The target is a late competence development ComFB family protein from Bacillaceae.

Target sequence: MNNKQFYNVMEEIVPTIVKVLLNSPDYQTVCRCEKCTVDIIALSLNSIPARYVTSDDKRNLVYELFGKPFMREMLNKHIIGAIHVVRKNPNHD

Starting antibody Fv, numbered sequentially along each chain: VH: EVQLVESGGGLVQPGGSLRLSCAASGFDFSDYHMNWVRQAPGKGLEWVGQINLKLGRYTTHYAESVKGRFTISRDDSKNSLYLQMNSLKTEDTAVYYCARANIVLPGFDYWGQGTTVTVSS VL: DIVMTQTPLSLSVTPGQPASISCKSSQSLLEGDGSNYLNWVLQKPGQSPQRLIYEASKRASGVPDRFSGSGSGTDFTLKISRVEAEDVGVYYCMQSYDGYTFGQGTKLEIK

A model of the two together, with the target as the first chain:
């Protein structure tokens, strides 16, 4: 941890999922510039419940929870929603 | 474009060892789980094992038939996946494929061309 | 382990006719949100496997619409509405719900 004794695990997980989704065939027309990608991540994080932890052991438990099919699918739905918002109203540059 | 290229196959005697490599390109390698799948001559596909992406702390999972004998590793700085095979048996004779999976849509969306391992005395 | 069982193990089809392949899993592949973690994979003669269908019914990029997947839970079907010569090969179902396991494969031939 940098200066913090706690952190939100979703800030590690969501950016990776966004990158993988944007590379899929269904999202080839979505802008993938840095600004649009950051906007998708931010909107996603605002709609997904935070998972703050204070240790690497607890971080790994959160990661394993979101590896479960039920939790992964729920997370994907929030991120796909954010992709559609940015697709309709991109804020480039 | 996504490319996966396996190498390191060959002829080895039972009890021997062999190390396979898979060179990846055209995608951010560190964002994906990587897998080995094999196919014995005239047989179907059999999953061998997976190594998780960096986010998953590179944890590994193996089919029971290879557990304790095979080790999967990766080097994200070299975009490379490895399979160390020890205590080889004639049953391990197969074409070995590397395959890419992701954390969003589990399943294999890209496969390499395969490398042939023959375990024979 | 989740066991995947395919029927038939071999098909011989006249070009232009439909084909249907069944896949059954020993456990449900259905998620609470309605997604099924069932894949169909094709291995053409002399080639590497390639993904045809994911989530039971979604076609991978570049897969013709004559291929369709259906089913839910434990029972799944791949249909080819009009078989073409390029469709020959071995078709595998594969679960991705808990680890990965393949069916035995179904060899499709043109007669």

All structures and binding effects described here are model predictions, not experimental findings.

## Trial 1

The heavy-chain N102->F / heavy-chain G107->D / light-chain D33->K substitution is predicted to enhance affinity for the target greatly. In CDR-H3, N102 touches only target V20, whereas F102 lies against target T16, I17 and V20, a largely nonpolar helical patch that plausibly suits a phenyl ring better than an amide. Neighbouring heavy-chain I103 also gains target I13 and F66.

Heavy-chain position 107 makes no lasting contact before or after, and light-chain K33 gives up the aspartate's contact with target E73, perhaps relieving repulsion. The individual contributions are unresolved, and all three mutations carry forward as the parent.

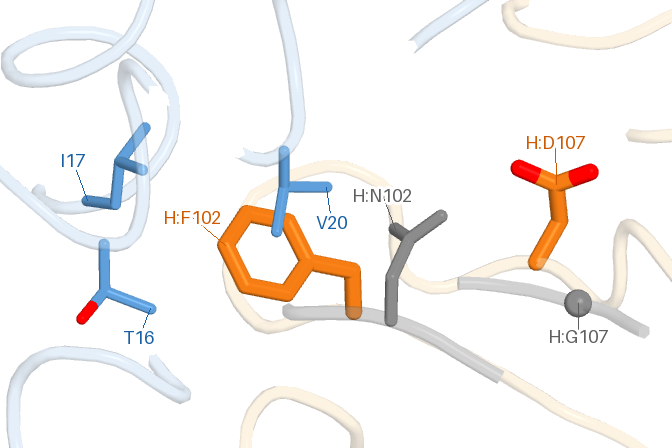
Heavy-chain N102->F / G107->D, with old side chains in gray, new ones in orange and target T16, I17 and V20 in blue. The close-ups each come from a single predicted structure, whose polar contacts are dashed; a bond that most other predictions lack is treated as absent in the text.

## Trial 2

The heavy-chain L55->I / I103->F / P106->A variant loses predicted affinity relative to the parent. I55 adds target T16 in CDR-H2, but CDR-H3 loosens: F103 keeps target I17 while losing I13, F66 and a backbone hydrogen bond to R72, and A106 only grazes that arginine. Heavy-chain V104 also loses its backbone hydrogen bond to target N76. The parent is retained.

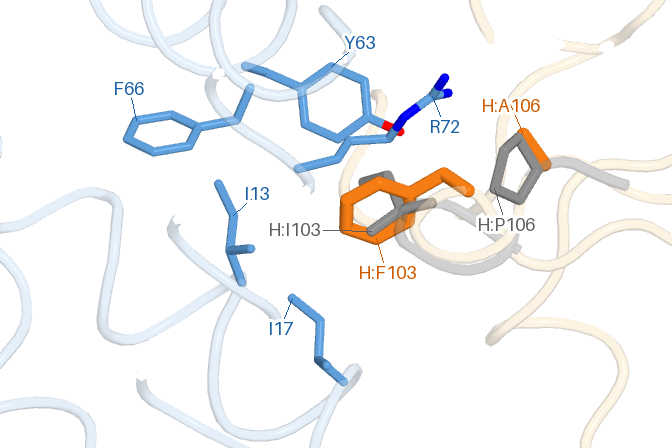
Heavy-chain I103->F / P106->A with target I13, I17, F66 and R72.

## Trial 3

Following heavy-chain Y32->M / I103->D / L105->F, modelled binding is sharply reduced, and no reliable complex emerges. In the parent, heavy-chain Y32 rests on target V20, L105 brushes target L21, and I103 sits among target I13, I17 and F66. Burying a carboxylate in that hydrophobic cluster is a likely cost, although it is not tested alone.

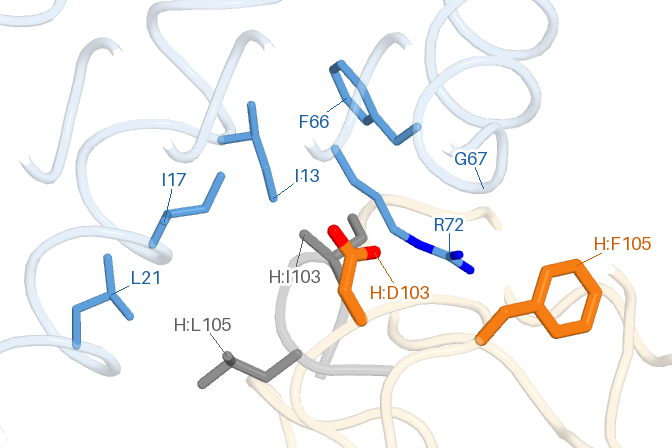
Heavy-chain I103->D / L105->F, overlaid on the parent's pose, with target I13, I17, L21 and F66.

## Trial 4

Model output for heavy-chain F102->Y shows impaired binding. The tyrosine keeps target V20 but trades T16 and I17 for L21, and light-chain Y37 no longer packs against target R72. Since only a hydroxyl is added, the original site appears to prefer a wholly nonpolar ring. F102 stays in the parent.

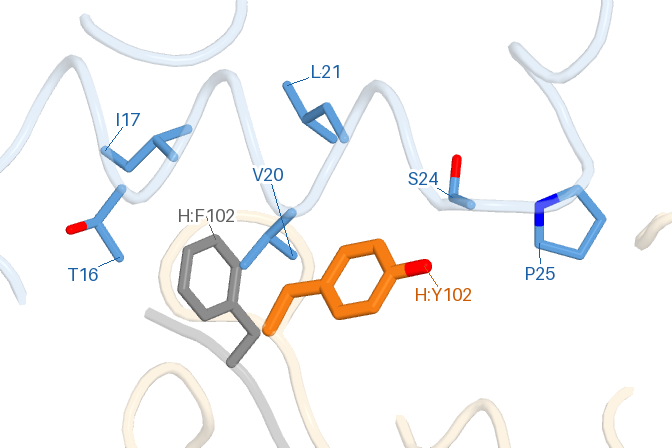
Heavy-chain F102->Y with target T16, I17, V20 and L21.

## Trial 5

The heavy-chain L53->D / heavy-chain F102->N / light-chain G34->S substitution greatly reduces computed affinity, leaving the binding geometry uncertain. Heavy-chain L53 and light-chain G34 lie only at the edge of target I13 and E73, respectively. Removing the heavy-chain ring that covers target T16, I17 and V20 is the likeliest explanation, in keeping with trials 1 and 4.

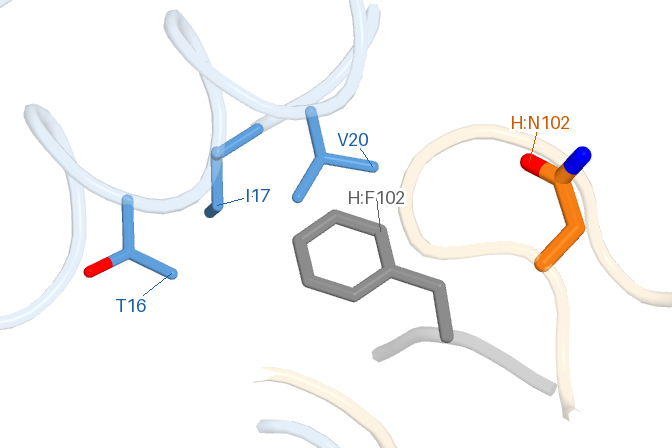
Heavy-chain F102->N, overlaid on the parent's pose, with target T16, I17 and V20.

## Trial 6

The heavy-chain G56->E / F102->L / V104->L variant is expected to lose much of its affinity and cannot be placed with confidence. In the parent, G56 skims target Y63, while V104 fits against target I17, L75 and N76. Both CDR-H3 replacements remain hydrophobic, so shape may matter, but the added charge or lost glycine flexibility in CDR-H2 could also contribute.

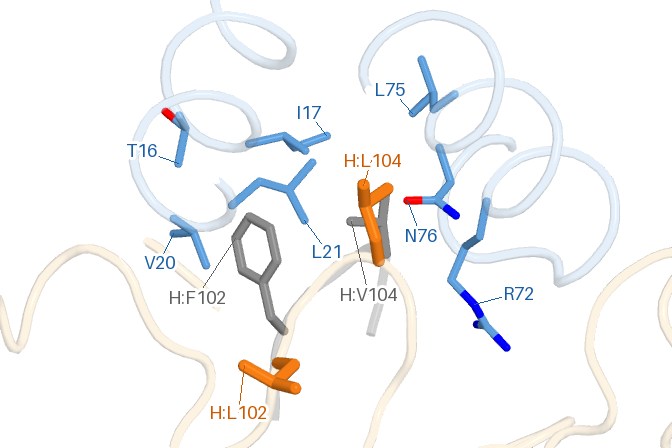
Heavy-chain F102->L / V104->L with target I17, V20, L75 and N76.

## Trial 7

Following heavy-chain R57->L / heavy-chain I103->L / light-chain S35->Y, predicted binding is much weaker, with no dependable pose. The mutations remove the charge that pairs with target D56, alter the branching beside target I13, I17 and F66, and put a bulky ring where serine hydrogen-bonds to target E73. Any of these could be responsible.

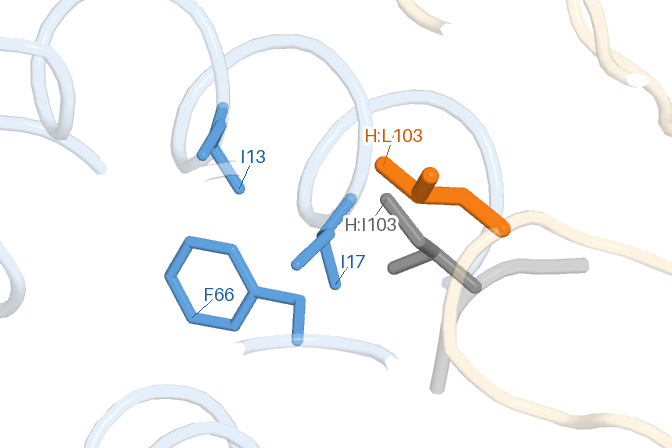
Heavy-chain I103->L with target I13, I17 and F66.

## Trial 8

For heavy-chain L53->V / light-chain S35->T / light-chain Y37->K, the model gives severely impaired binding and no trustworthy arrangement. Heavy-chain L53 is peripheral, but both light-chain residues hydrogen-bond to target E73 in the parent, and Y37 also leans on target P69 and R72. Lysine could pair with the glutamate, yet it lacks the ring and may be repelled by the arginine.

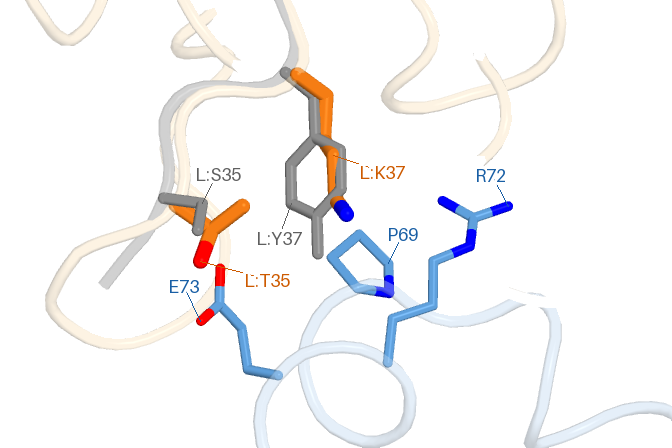
Light-chain S35->T / Y37->K, overlaid on the parent's pose, with target P69, R72 and E73.

## Trial 9

The heavy-chain T59->W / heavy-chain V104->S / light-chain E31->D substitution is predicted to reduce affinity greatly, and the complex is poorly defined. Serine offers little nonpolar surface to target I17 and L75, aspartate shortens the side chain lying along target P69, F70 and E73, and tryptophan adds bulk near target E64. These possible costs cannot be separated.

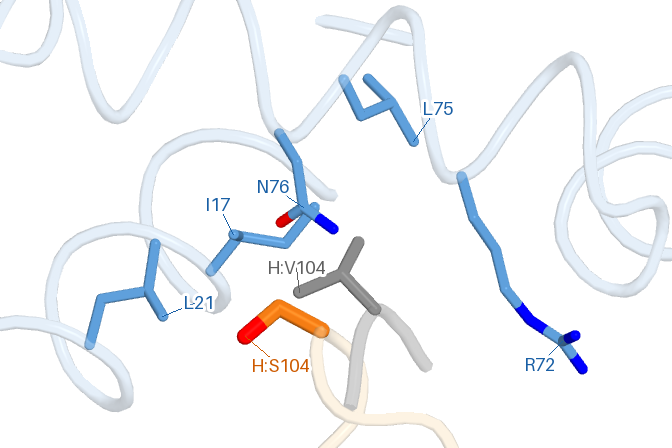
Heavy-chain V104->S, overlaid on the parent's pose, with target I17, L75 and N76.

## Trial 10

The light-chain E31->V / Y37->Q / S96->D variant roughly keeps its predicted affinity. V31 loses target F70, and Q37 gives up the hydrogen bond to target E73 and most of the ring's packing. Meanwhile, light-chain D96 and heavy-chain D107 form salt bridges with target R72, which may offset the losses. The parent is unchanged.

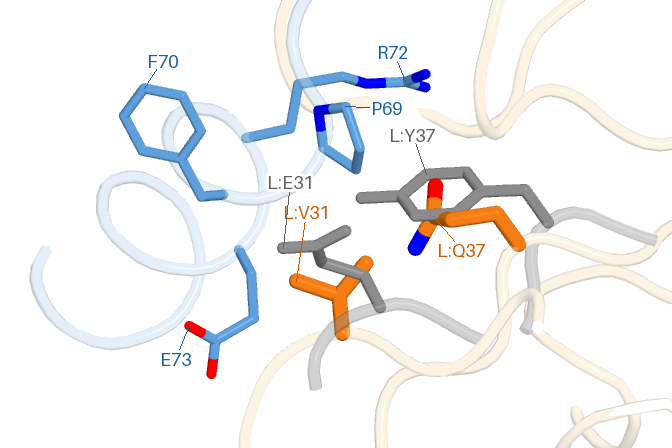
Light-chain E31->V / Y37->Q with target P69, F70, R72 and E73.

## Trial 11

Following heavy-chain H33->F, computed binding is reduced. Neither residue holds a stable contact with the target, so direct interactions do not explain the result. Heavy-chain D31 gains target V20, but heavy-chain V104 loses target L75 and its backbone hydrogen bond to N76, suggesting an indirect effect on how CDR-H3 sits.

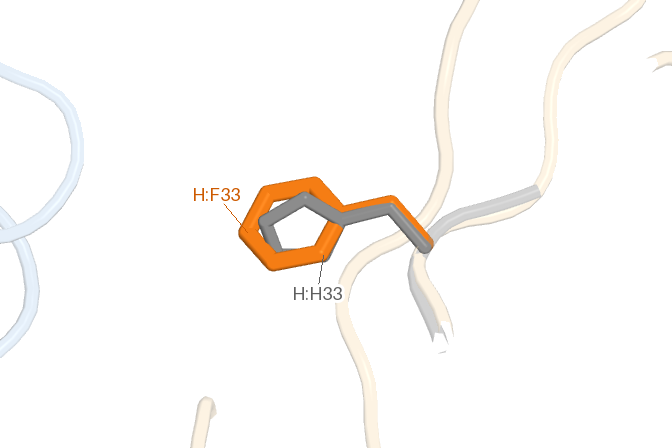
Heavy-chain H33->F, with no target residue near enough to draw.

## Trial 12

Model output for heavy-chain Y32->F / heavy-chain P106->E / light-chain S96->Y shows essentially unaltered binding. F32 still rests on target V20, so the hydroxyl seems dispensable. Y96 preserves the hydrogen bond to target R72, as is reasonable for a backbone interaction. E106 loses the proline's contact with that arginine at no evident net cost. None is carried forward.

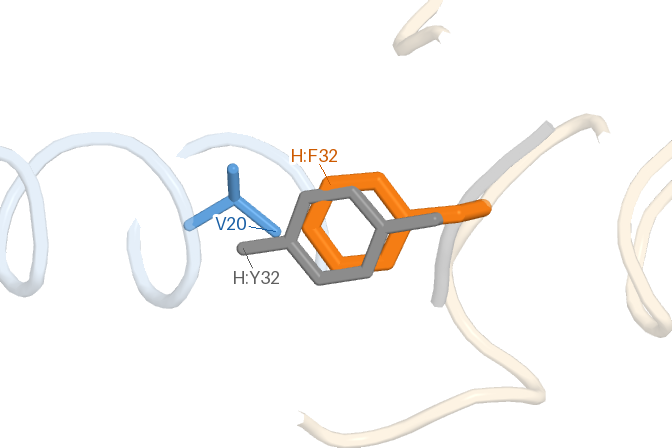
Heavy-chain Y32->F with target V20.

## Trial 13

The heavy-chain G56->N / heavy-chain P106->S / light-chain E31->D substitution sharply reduces modelled affinity, and no credible pose results. Trial 12 suggests that the proline's packing against target R72 is not essential. Suspicion therefore falls more on replacing the glycine near target Y63 or shortening the glutamate beside target P69, F70 and E73, though neither is isolated.

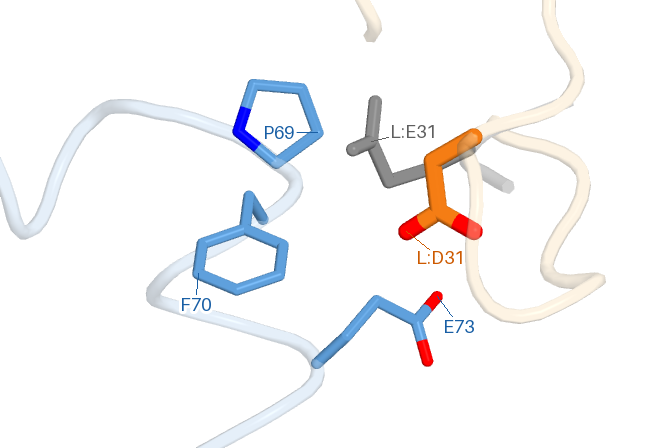
Light-chain E31->D, overlaid on the parent's pose, with target P69, F70 and E73.

## Trial 14

The light-chain G34->R variant is expected to keep about the same affinity. Although the glycine lies near target E73, arginine forms no salt bridge or other persistent contact. Light-chain S35 loses its backbone hydrogen bond to that glutamate, and light-chain Y37 its hydrogen bond, suggesting that these bonds are not decisive. The parent is kept.

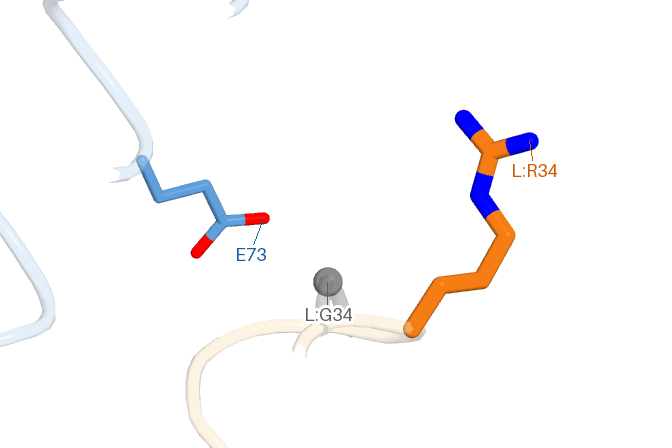
Light-chain G34->R with target E73.

## Trial 15

Following heavy-chain V104->L / light-chain Y37->L / light-chain Y54->D, predicted binding is reduced. The antibody shifts, and the backbone hydrogen bond of heavy-chain residue 104 moves from target N76 to R72. The light-chain mutations remove hydrogen bonds to target E73 and, from the framework, to target loop residue D26. Heavy-chain D28 and D31 lose their salt bridges with target K19, and new contacts from heavy-chain H33 and Q50 apparently fail to compensate.

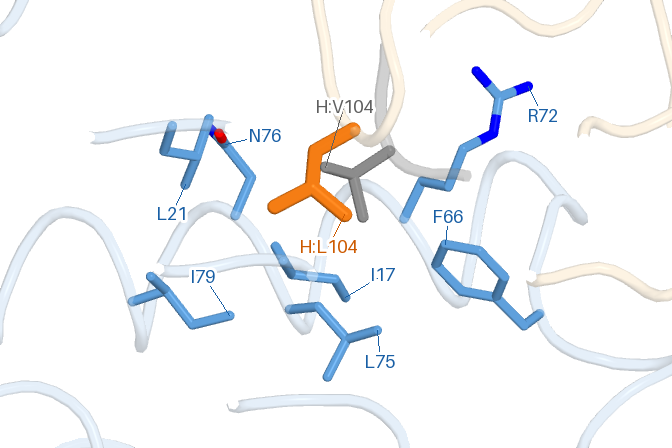
Heavy-chain V104->L with target I17, R72, L75 and N76.

## Trial 16

For heavy-chain L53->D, the model gives improved binding. Leucine hardly reaches target I13, whereas aspartate packs against target Y63 and hydrogen-bonds to it. Heavy-chain N52 gains a hydrogen bond to target E64, and heavy-chain I103 exchanges target I17 for Y63 and G67. An acceptor for the tyrosine hydroxyl seems more useful here than a loosely engaged hydrophobic group, so the loss in trial 5 probably arises from the accompanying mutations. This variant becomes the parent.

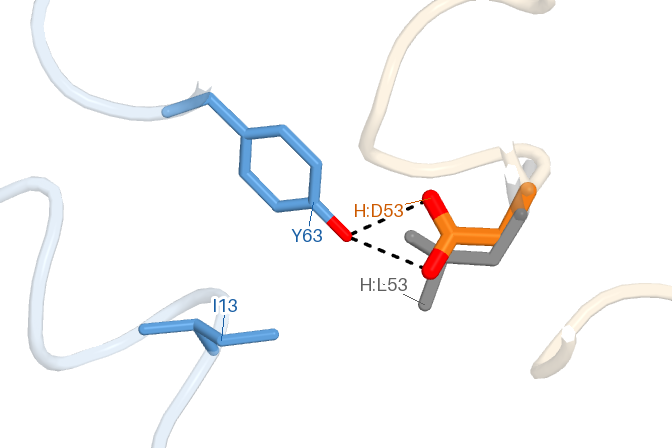
Heavy-chain L53->D with target I13 and Y63.

## Trial 17

The heavy-chain D28->N / heavy-chain L55->V / light-chain E31->D substitution greatly reduces predicted affinity relative to the new parent. V55 adds target E12 and I13, but neutral N28 loses the salt bridge with target K19. Light-chain D31 loses the glutamate's packing and sits near the like charge of target E73. Both electrostatic changes plausibly hurt, and heavy-chain V104 also loses its backbone hydrogen bond to target N76.

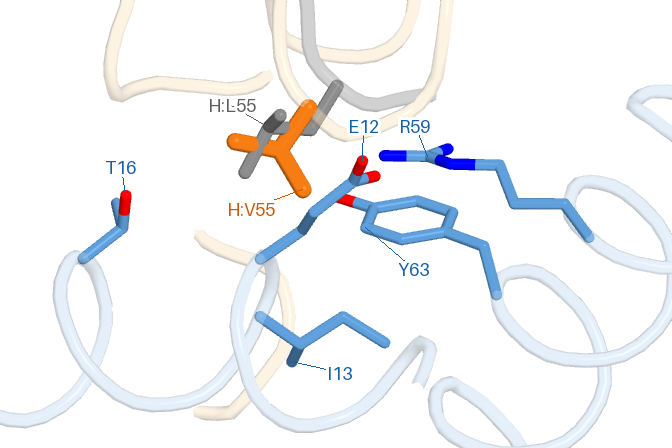
Heavy-chain L55->V with target E12, I13, R59 and Y63.

## Trial 18

The heavy-chain N52->Y / light-chain E31->L / light-chain G34->Y variant loses much of its computed affinity, and its placement is uncertain. The mutations replace the asparagine bonded to target E64 and the glutamate lying along target P69, F70 and E73. The new rings may crowd the interface, but no reliable contacts are available to confirm this.

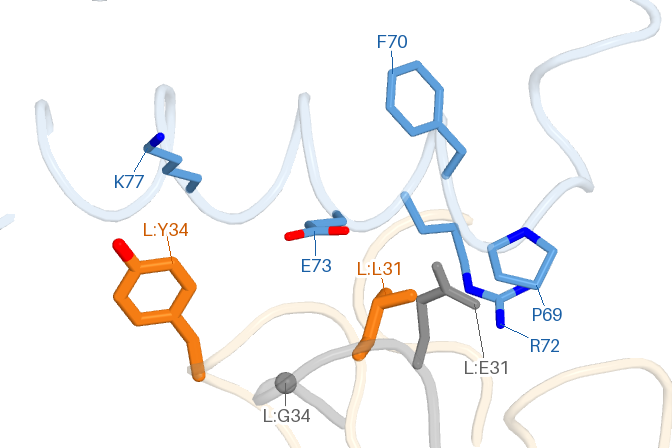
Light-chain E31->L / G34->Y with target P69, F70, E73 and K77.

## Final design

The best design is the trial 16 variant, which carries heavy-chain L53->D / N102->F / G107->D and light-chain D33->K. It has a confidently modelled interface and is predicted to bind far better than the starting antibody.

Final sequence: VH: EVQLVESGGGLVQPGGSLRLSCAASGFDFSDYHMNWVRQAPGKGLEWVGQINDKLGRYTTHYAESVKGRFTISRDDSKNSLYLQMNSLKTEDTAVYYCARAFIVLPDFDYWGQGTTVTVSS VL: DIVMTQTPLSLSVTPGQPASISCKSSQSLLEGKGSNYLNWVLQKPGQSPQRLIYEASKRASGVPDRFSGSGSGTDFTLKISRVEAEDVGVYYCMQSYDGYTFGQGTKLEIK

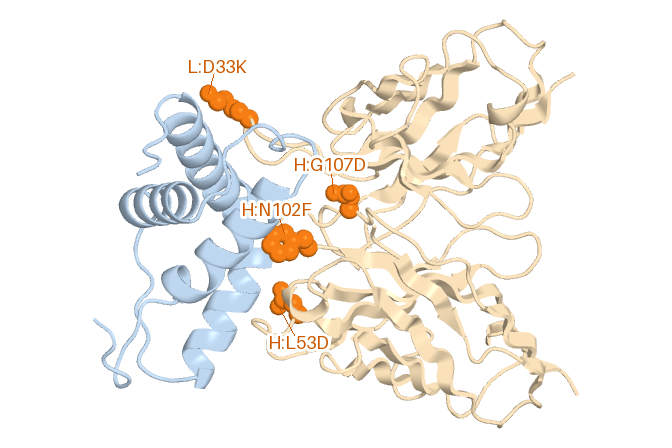
The final complex, with the target in pale blue, the binder in pale orange and side chains that differ from the start as orange spheres.

The predictions favor a hydrophobic CDR-H3 set against the target's helices: heavy-chain F102 on target T16, I17 and V20, I103 on target Y63, F66 and G67, and V104 on target I17, R72, L75 and N76. Every variant that replaces one of these has weaker predicted binding, though only F102->Y is tested alone. Loss of the backbone hydrogen bond between heavy-chain V104 and target N76 repeatedly accompanies poorer results.

Around this core, the predictions favor matched polar groups. The clearest is heavy-chain D53 facing target Y63. Heavy-chain N52 also bonds to target E64, heavy-chain D28 and D31 pair with target K19, and heavy-chain R57 pairs with target D56. Light-chain E31, S35 and Y37 cover the target surface from P69 to E73, where some lost contacts are tolerated in a variant that adds salt bridges to target R72.

The predictions argue against polar side chains at heavy-chain positions 102 to 104 and against phenylalanine at heavy-chain position 33. On evidence from combined mutations only, they also discourage reshaping the hydrophobic core, replacing heavy-chain G56 or light-chain S35, and shortening light-chain E31 to aspartate.